# Mutating a nanobody against a PqqD family protein

The target is a PqqD family protein from an Ignavibacteria bacterium.

Target sequence: MKLQKNLALSESGFAFHSSTGDTFLLNDTGNFILHLIQSGNNEAEILNSVIEEFDVEKNIAEKDLIDFISRIKNFNLIEAE

Starting nanobody, numbered sequentially rather than by an antibody scheme: QVQLVESGGGLVQAGGSLRLSCAASGFSDPVWRMEWYRQAPGKEREGLASIESSGHGTRYADSVKGRFTISRDNAKNTVYLQMNSLKPEDTAVYYCNVLQELSRGIYLIYWGQGTQVTVSA

All structures and binding effects here are computational predictions, not laboratory measurements.

## 1. Position 102

The first variant puts arginine in place of Leu102 in the binder's CDR3 loop. Predicted binding is far weaker than for the baseline, the best design so far, which is initially the starting nanobody. Leucine rests against target Phe24 and Phe75, while the variant cannot be placed reliably. A charge probably suits this aromatic patch poorly.

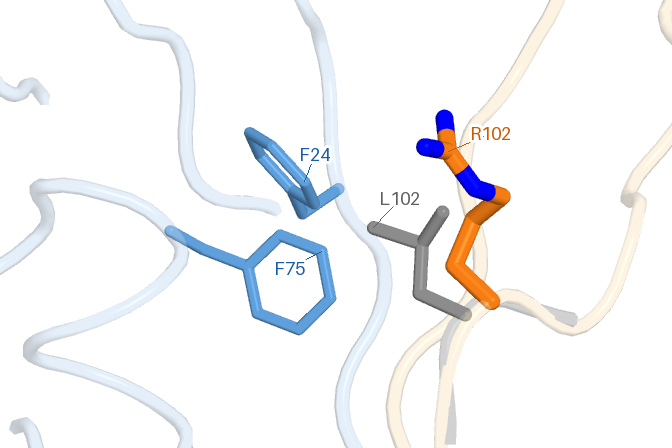
Arginine in place of binder Leu102 near target Phe24 and Phe75, with the old side chain gray, the new one orange and target residues blue. Only one of the repeated predictions is pictured each time, with dashes for its possible hydrogen bonds; the description keeps to bonds found in a majority of the models.

## 2. Position 106

With phenylalanine in place of binder Ile106, the computed outcome is about flat. The ring keeps isoleucine's contacts with target Leu26, Phe68 and Phe75 and adds Phe24, Arg71, Ile72 and Leu77. However, binder Ser103 and Arg104 lose their hydrogen bonds to Arg71, which may cancel the benefit. Isoleucine stays.

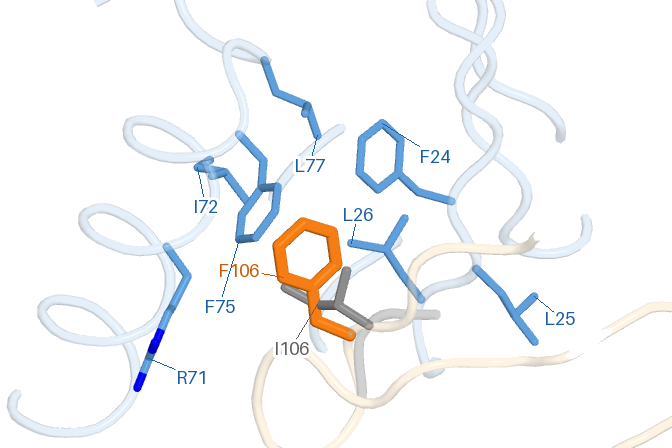
Phenylalanine in place of binder Ile106, among target Phe24, Leu26, Ile72 and Phe75.

## 3. Position 105

Arginine in place of binder Gly105 is predicted to make a far poorer binder. Glycine forms a backbone hydrogen bond with target Asn27. The variant has no dependable modelled arrangement, so contacts cannot explain the loss.

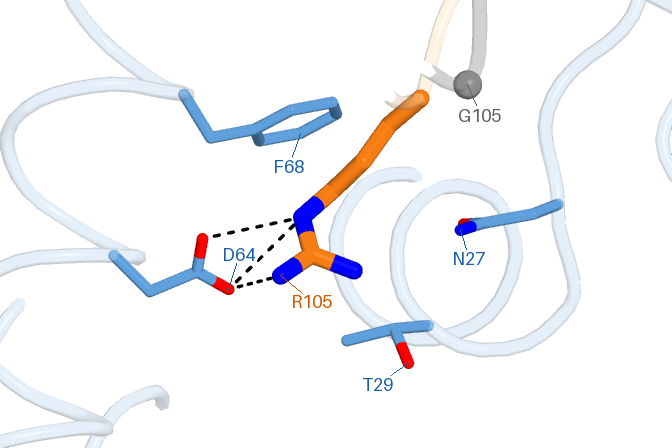
Arginine in place of binder Gly105, with target Asn27, Thr29, Asp64 and Phe68.

## 4. Positions 103, 108 and 109

This variant combines phenylalanine in place of binder Ser103, asparagine in place of Leu108 and methionine in place of Ile109. The predicted consequence is a large loss. Originally, serine hydrogen-bonds to target Arg71, leucine lies against Asp22 and Phe24, and isoleucine touches Phe14, Thr23 and Leu25. The new complex is too uncertain to read, and no single mutation can be blamed.

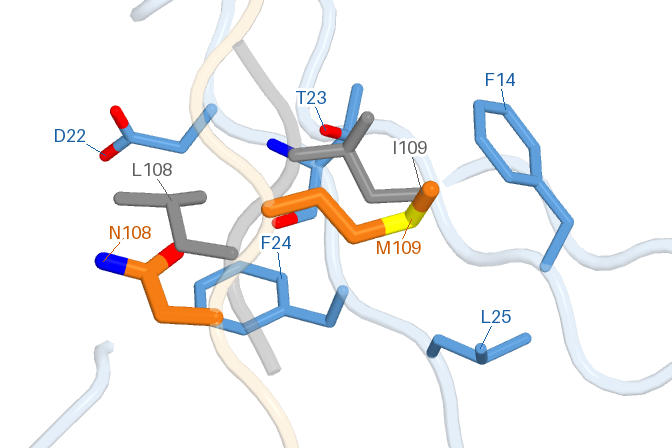
Asparagine in place of binder Leu108 and methionine in place of Ile109, beside target Phe14, Asp22 and Phe24.

## 5. Position 105

With leucine in place of binder Gly105, modelled binding is stronger. The backbone bond to target Asn27 remains, and the new side chain settles against Asn27, Thr29, Gly30, Asp64 and Phe68, apparently filling space that glycine leaves empty. Nearby hydrogen bonds rearrange: binder Ser103 and Arg104 release target Arg71, the Leu102 backbone takes it up, and the Arg104 backbone bonds to Asn27. This variant becomes the baseline.

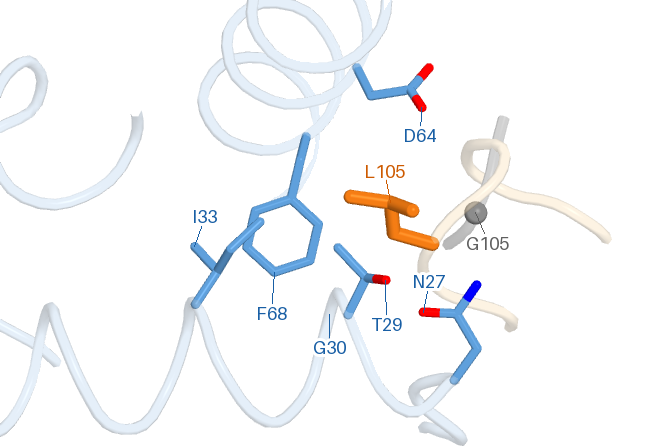
Leucine in place of binder Gly105 near target Asn27, Thr29, Asp64 and Phe68, with the old binder laid onto the new pose.

## 6. Positions 29, 100 and 103

Next come phenylalanine in place of binder Asp29 in CDR1, leucine in place of Gln100 and threonine in place of Ser103. The computed outcome is positive for binding. Phe29 meets target Arg71 and Phe75, where aspartate had no steady partner. Thr103 sits against target Asp67 and Arg71, which serine only grazed. Position 100 makes no lasting contact before or after. The credit cannot be divided here, and all three mutations enter the baseline.

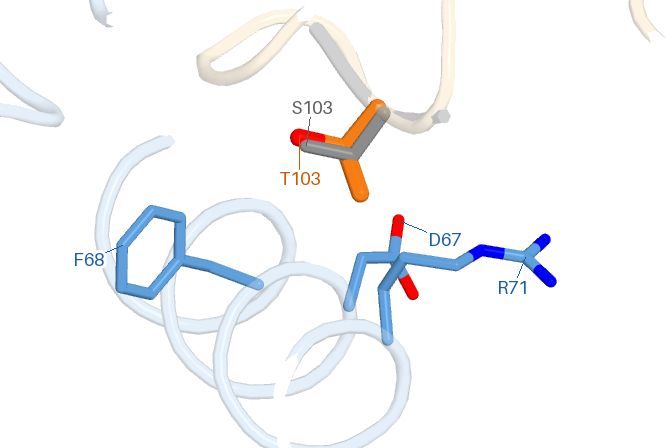
Threonine in place of binder Ser103, beside target Asp67, Phe68 and Arg71.

## 7. Position 106

Methionine in place of binder Ile106 is predicted to leave binding about unchanged. It keeps the contacts with target Phe24, Leu26 and Phe68 and reaches Arg71 and Ile72. As with phenylalanine, touching more of the target brings no clear advantage, so isoleucine remains.

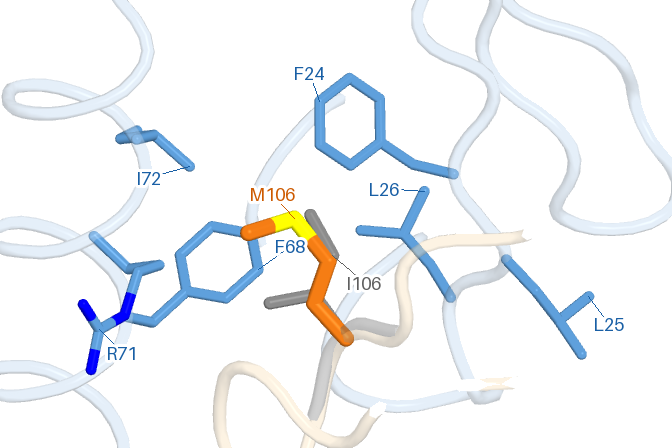
Methionine in place of binder Ile106, among target Phe24, Leu26, Phe68 and Ile72.

## 8. Position 102

Glutamine in place of binder Leu102 brings a predicted loss. It still touches target Arg71 and Phe75, but gives up Phe24 and the backbone bond to Arg71. Binder Phe29 also loses contact with Phe75. A polar amide seems a poor substitute for hydrocarbon against these rings.

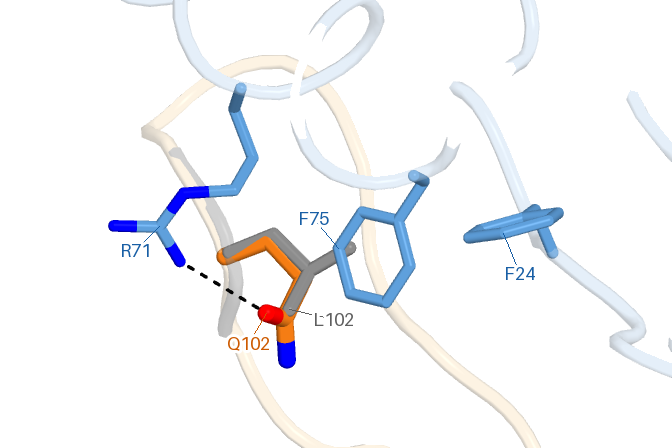
Glutamine in place of binder Leu102, with target Phe24, Arg71 and Phe75.

## 9. Position 104

With tyrosine in place of binder Arg104, computed affinity falls below the baseline's. The backbone bond to target Asn27 survives, but the salt bridge to Asp64 disappears, and binder Leu105 loses contact with Asn27 and Gly30. The positive charge probably helps anchor this part of the loop.

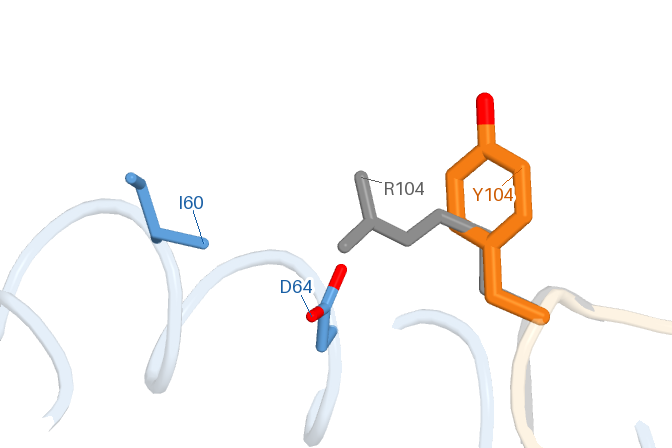
Tyrosine in place of binder Arg104, near target Ile60 and Asp64.

## 10. Position 105

For tyrosine in place of binder Leu105, the modelled effect on binding is negative. Tyrosine retains leucine's contacts and extends to target Ile33, while binder Phe29 parts from target Arg71. The large ring may fit less comfortably despite its longer reach.

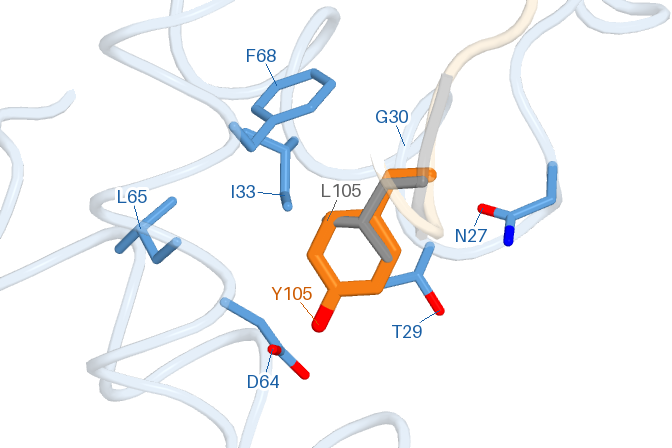
Tyrosine in place of binder Leu105, among target Asn27, Ile33, Asp64 and Phe68.

## 11. Position 102

Aspartate in place of binder Leu102 is expected to weaken binding greatly. No trustworthy arrangement emerges to replace leucine's hold on target Phe24, Arg71 and Phe75. Both charges and a neutral amide now fare worse here, suggesting a need for a hydrophobic side chain.

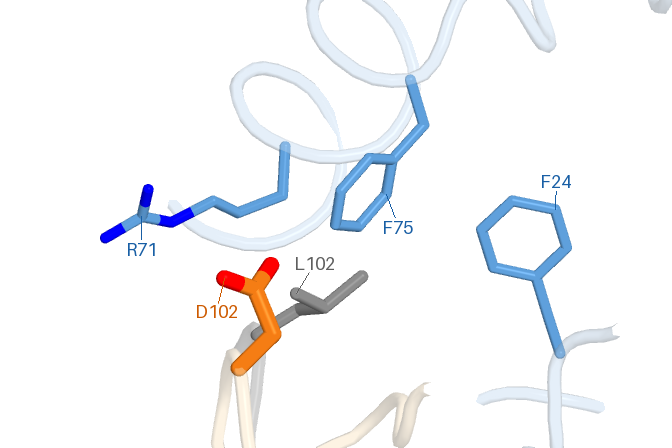
Aspartate in place of binder Leu102, with target Phe24, Arg71 and Phe75.

## 12. Positions 105, 106 and 109

This variant has histidine in place of binder Leu105, tryptophan in place of Ile106 and arginine in place of Ile109. The result is a large predicted loss. The old side chains all meet hydrophobic target residues, including Phe68, Leu26 and Phe14 respectively. Added bulk or charge could be responsible, but the complex is unresolved and the effects cannot be separated.

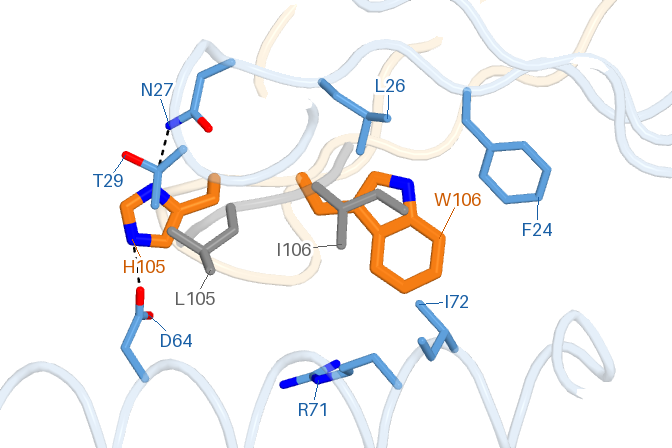
Histidine in place of binder Leu105 and tryptophan in place of Ile106, near target Phe24, Leu26, Asn27 and Asp64.

## 13. Position 105

With phenylalanine in place of binder Leu105, predicted binding is weaker. Like tyrosine, it keeps leucine's contacts and adds target Ile33. The contacts do not explain the drop, but the shared outcome points to ring size or shape rather than tyrosine's hydroxyl.

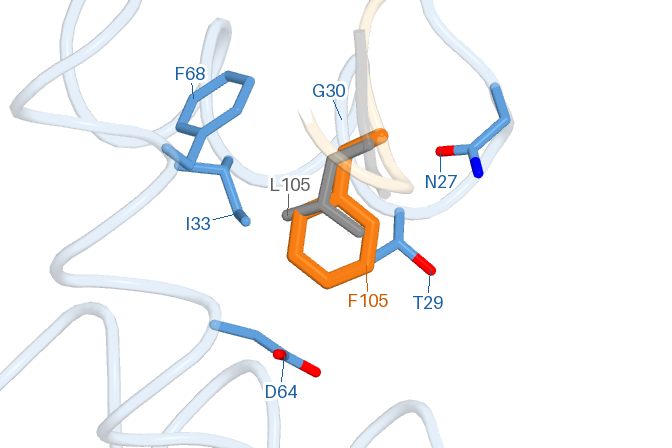
Phenylalanine in place of binder Leu105, among target Asn27, Ile33, Asp64 and Phe68.

## 14. Position 108

Proline in place of binder Leu108 gives a roughly flat computed outcome. It leaves target Asp22 but stays against Phe24 and Phe75. Elsewhere there is a trade: binder Trp32 gains target Leu25 and binder Ile106 gains Ile72, while binder Phe29 and Leu102 lose some contacts. A compact nonpolar ring seems sufficient, though the baseline keeps leucine.

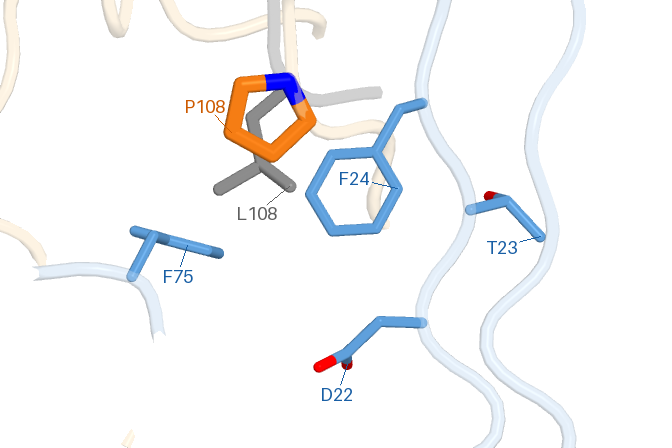
Proline in place of binder Leu108, beside target Asp22, Phe24 and Phe75.

## 15. Positions 102, 107 and 110

Glycine in place of binder Leu102, phenylalanine in place of Tyr107 and aspartate in place of Tyr110 are predicted to make a much poorer binder, with no reliable placement on the target. In the baseline, Tyr107 lies along target Leu25 and Tyr110 only brushes Asp22. Removing the sensitive Leu102 side chain is a plausible cause, but it is not tested alone.

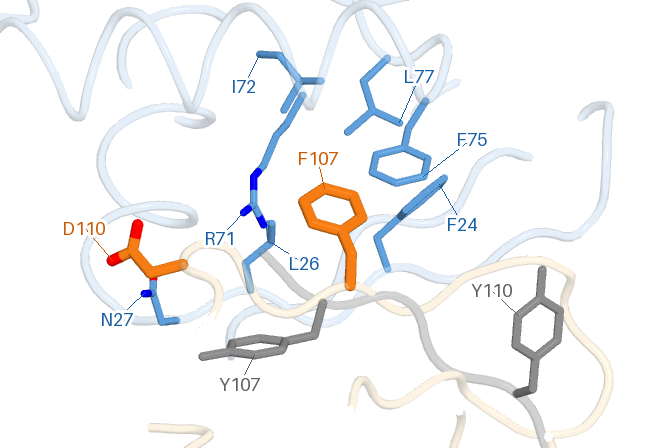
Phenylalanine in place of binder Tyr107 and aspartate in place of Tyr110, with target Phe24, Leu26 and Asn27.

## 16. Position 107

Leucine in place of binder Tyr107 produces a predicted loss. Both residues touch target Leu25 and hydrogen-bond to it through the backbone, so the contacts leave the difference unexplained. The broader ring may cover it better.

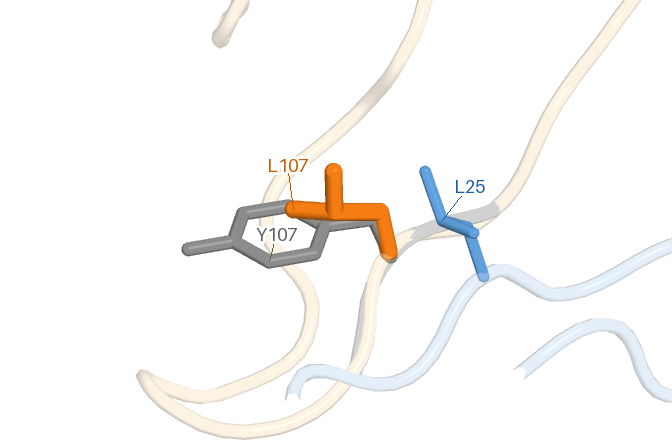
Leucine in place of binder Tyr107, beside target Leu25.

## 17. Position 108

With aspartate in place of binder Leu108, modelled affinity is far lower. Contact with target Phe24 remains, but Asp22 and Phe75 are lost, and binder Leu105 loosens against Asn27. Since proline also gives up Asp22 without clear cost, the likely problem is a negative charge beside aromatic rings and an acidic neighbor.

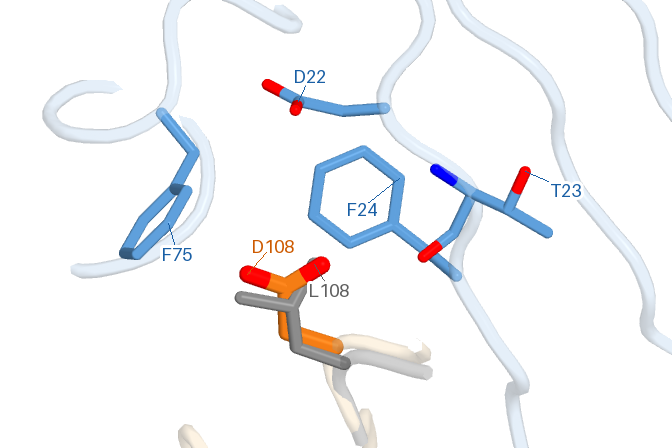
Aspartate in place of binder Leu108, beside target Asp22, Phe24 and Phe75.

## 18. Position 105

For histidine alone in place of binder Leu105, computed binding is about level. Histidine keeps leucine's contacts and adds hydrogen bonds to target Asn27 and Asp64, although binder Phe29 and Leu102 lose some packing. Its smaller, polar ring may suit this partly polar site better than phenylalanine or tyrosine does. Histidine by itself therefore does not account for variant 12. Leucine stays.

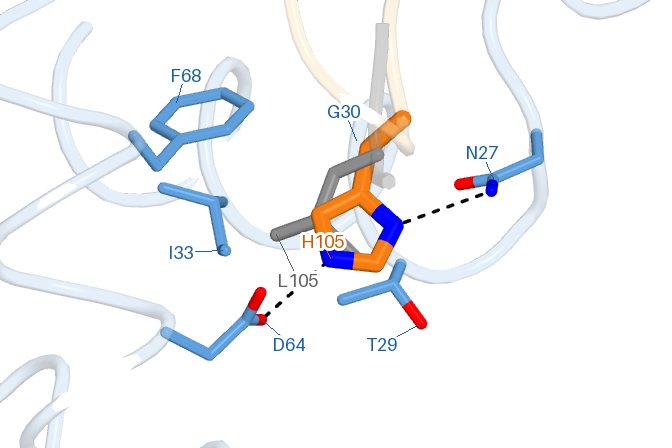
Histidine in place of binder Leu105, among target Asn27, Thr29, Asp64 and Phe68.

## 19. Position 29

Aspartate in place of binder Phe29 restores the starting residue and is predicted to leave binding much the same. A salt bridge to target Arg71 replaces the ring's contacts with Arg71 and Phe75. The gain in variant 6 may thus owe more to Leu100 or Thr103, which remain unseparated. Phenylalanine is kept.

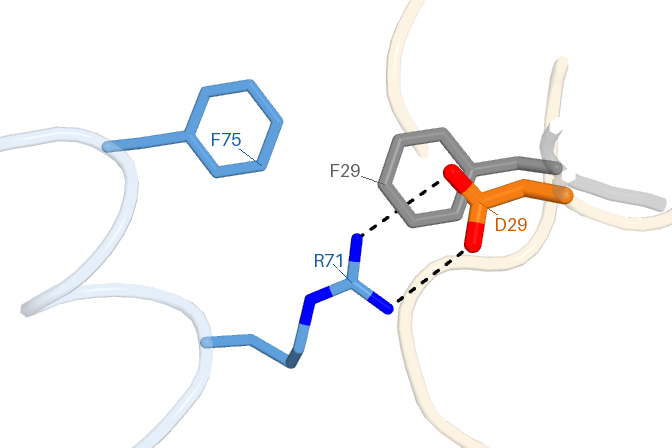
Aspartate in place of binder Phe29, with target Arg71 and Phe75.

## What the predictions favor

The best design is variant 6, carrying Phe29, Leu100, Thr103 and Leu105. It is predicted to bind far better than the starting nanobody, with a confidently modelled interface.

Final sequence: QVQLVESGGGLVQAGGSLRLSCAASGFSFPVWRMEWYRQAPGKEREGLASIESSGHGTRYADSVKGRFTISRDNAKNTVYLQMNSLKPEDTAVYYCNVLLELTRLIYLIYWGQGTQVTVSA

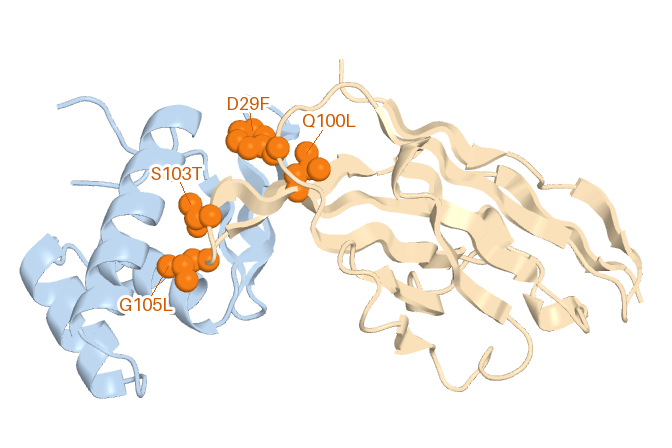
The final complex, with the target pale blue, the binder pale orange and side chains that differ from the start as orange spheres.

The predictions favor a CDR3 whose backbone at 105, 107 and 109 hydrogen-bonds to target Asn27, Leu25 and Thr23. Around target Phe24 and Phe75, they favor nonpolar binder side chains: leucine at 102 and leucine or proline at 108. Binder position 106 accepts isoleucine, methionine or phenylalanine. Tyrosine is preferred to leucine at 107, and Ile109, never changed alone, covers target Phe14 and Leu25.

Toward target Asp64, the models favor binder Arg104 for its salt bridge and a medium-sized residue at 105, either leucine or histidine. Binder position 29 can meet target Arg71 with a ring or a negative charge. The choices to avoid are polar or charged residues at 102, aspartate at 108, tyrosine at 104, and arginine, phenylalanine or tyrosine at 105.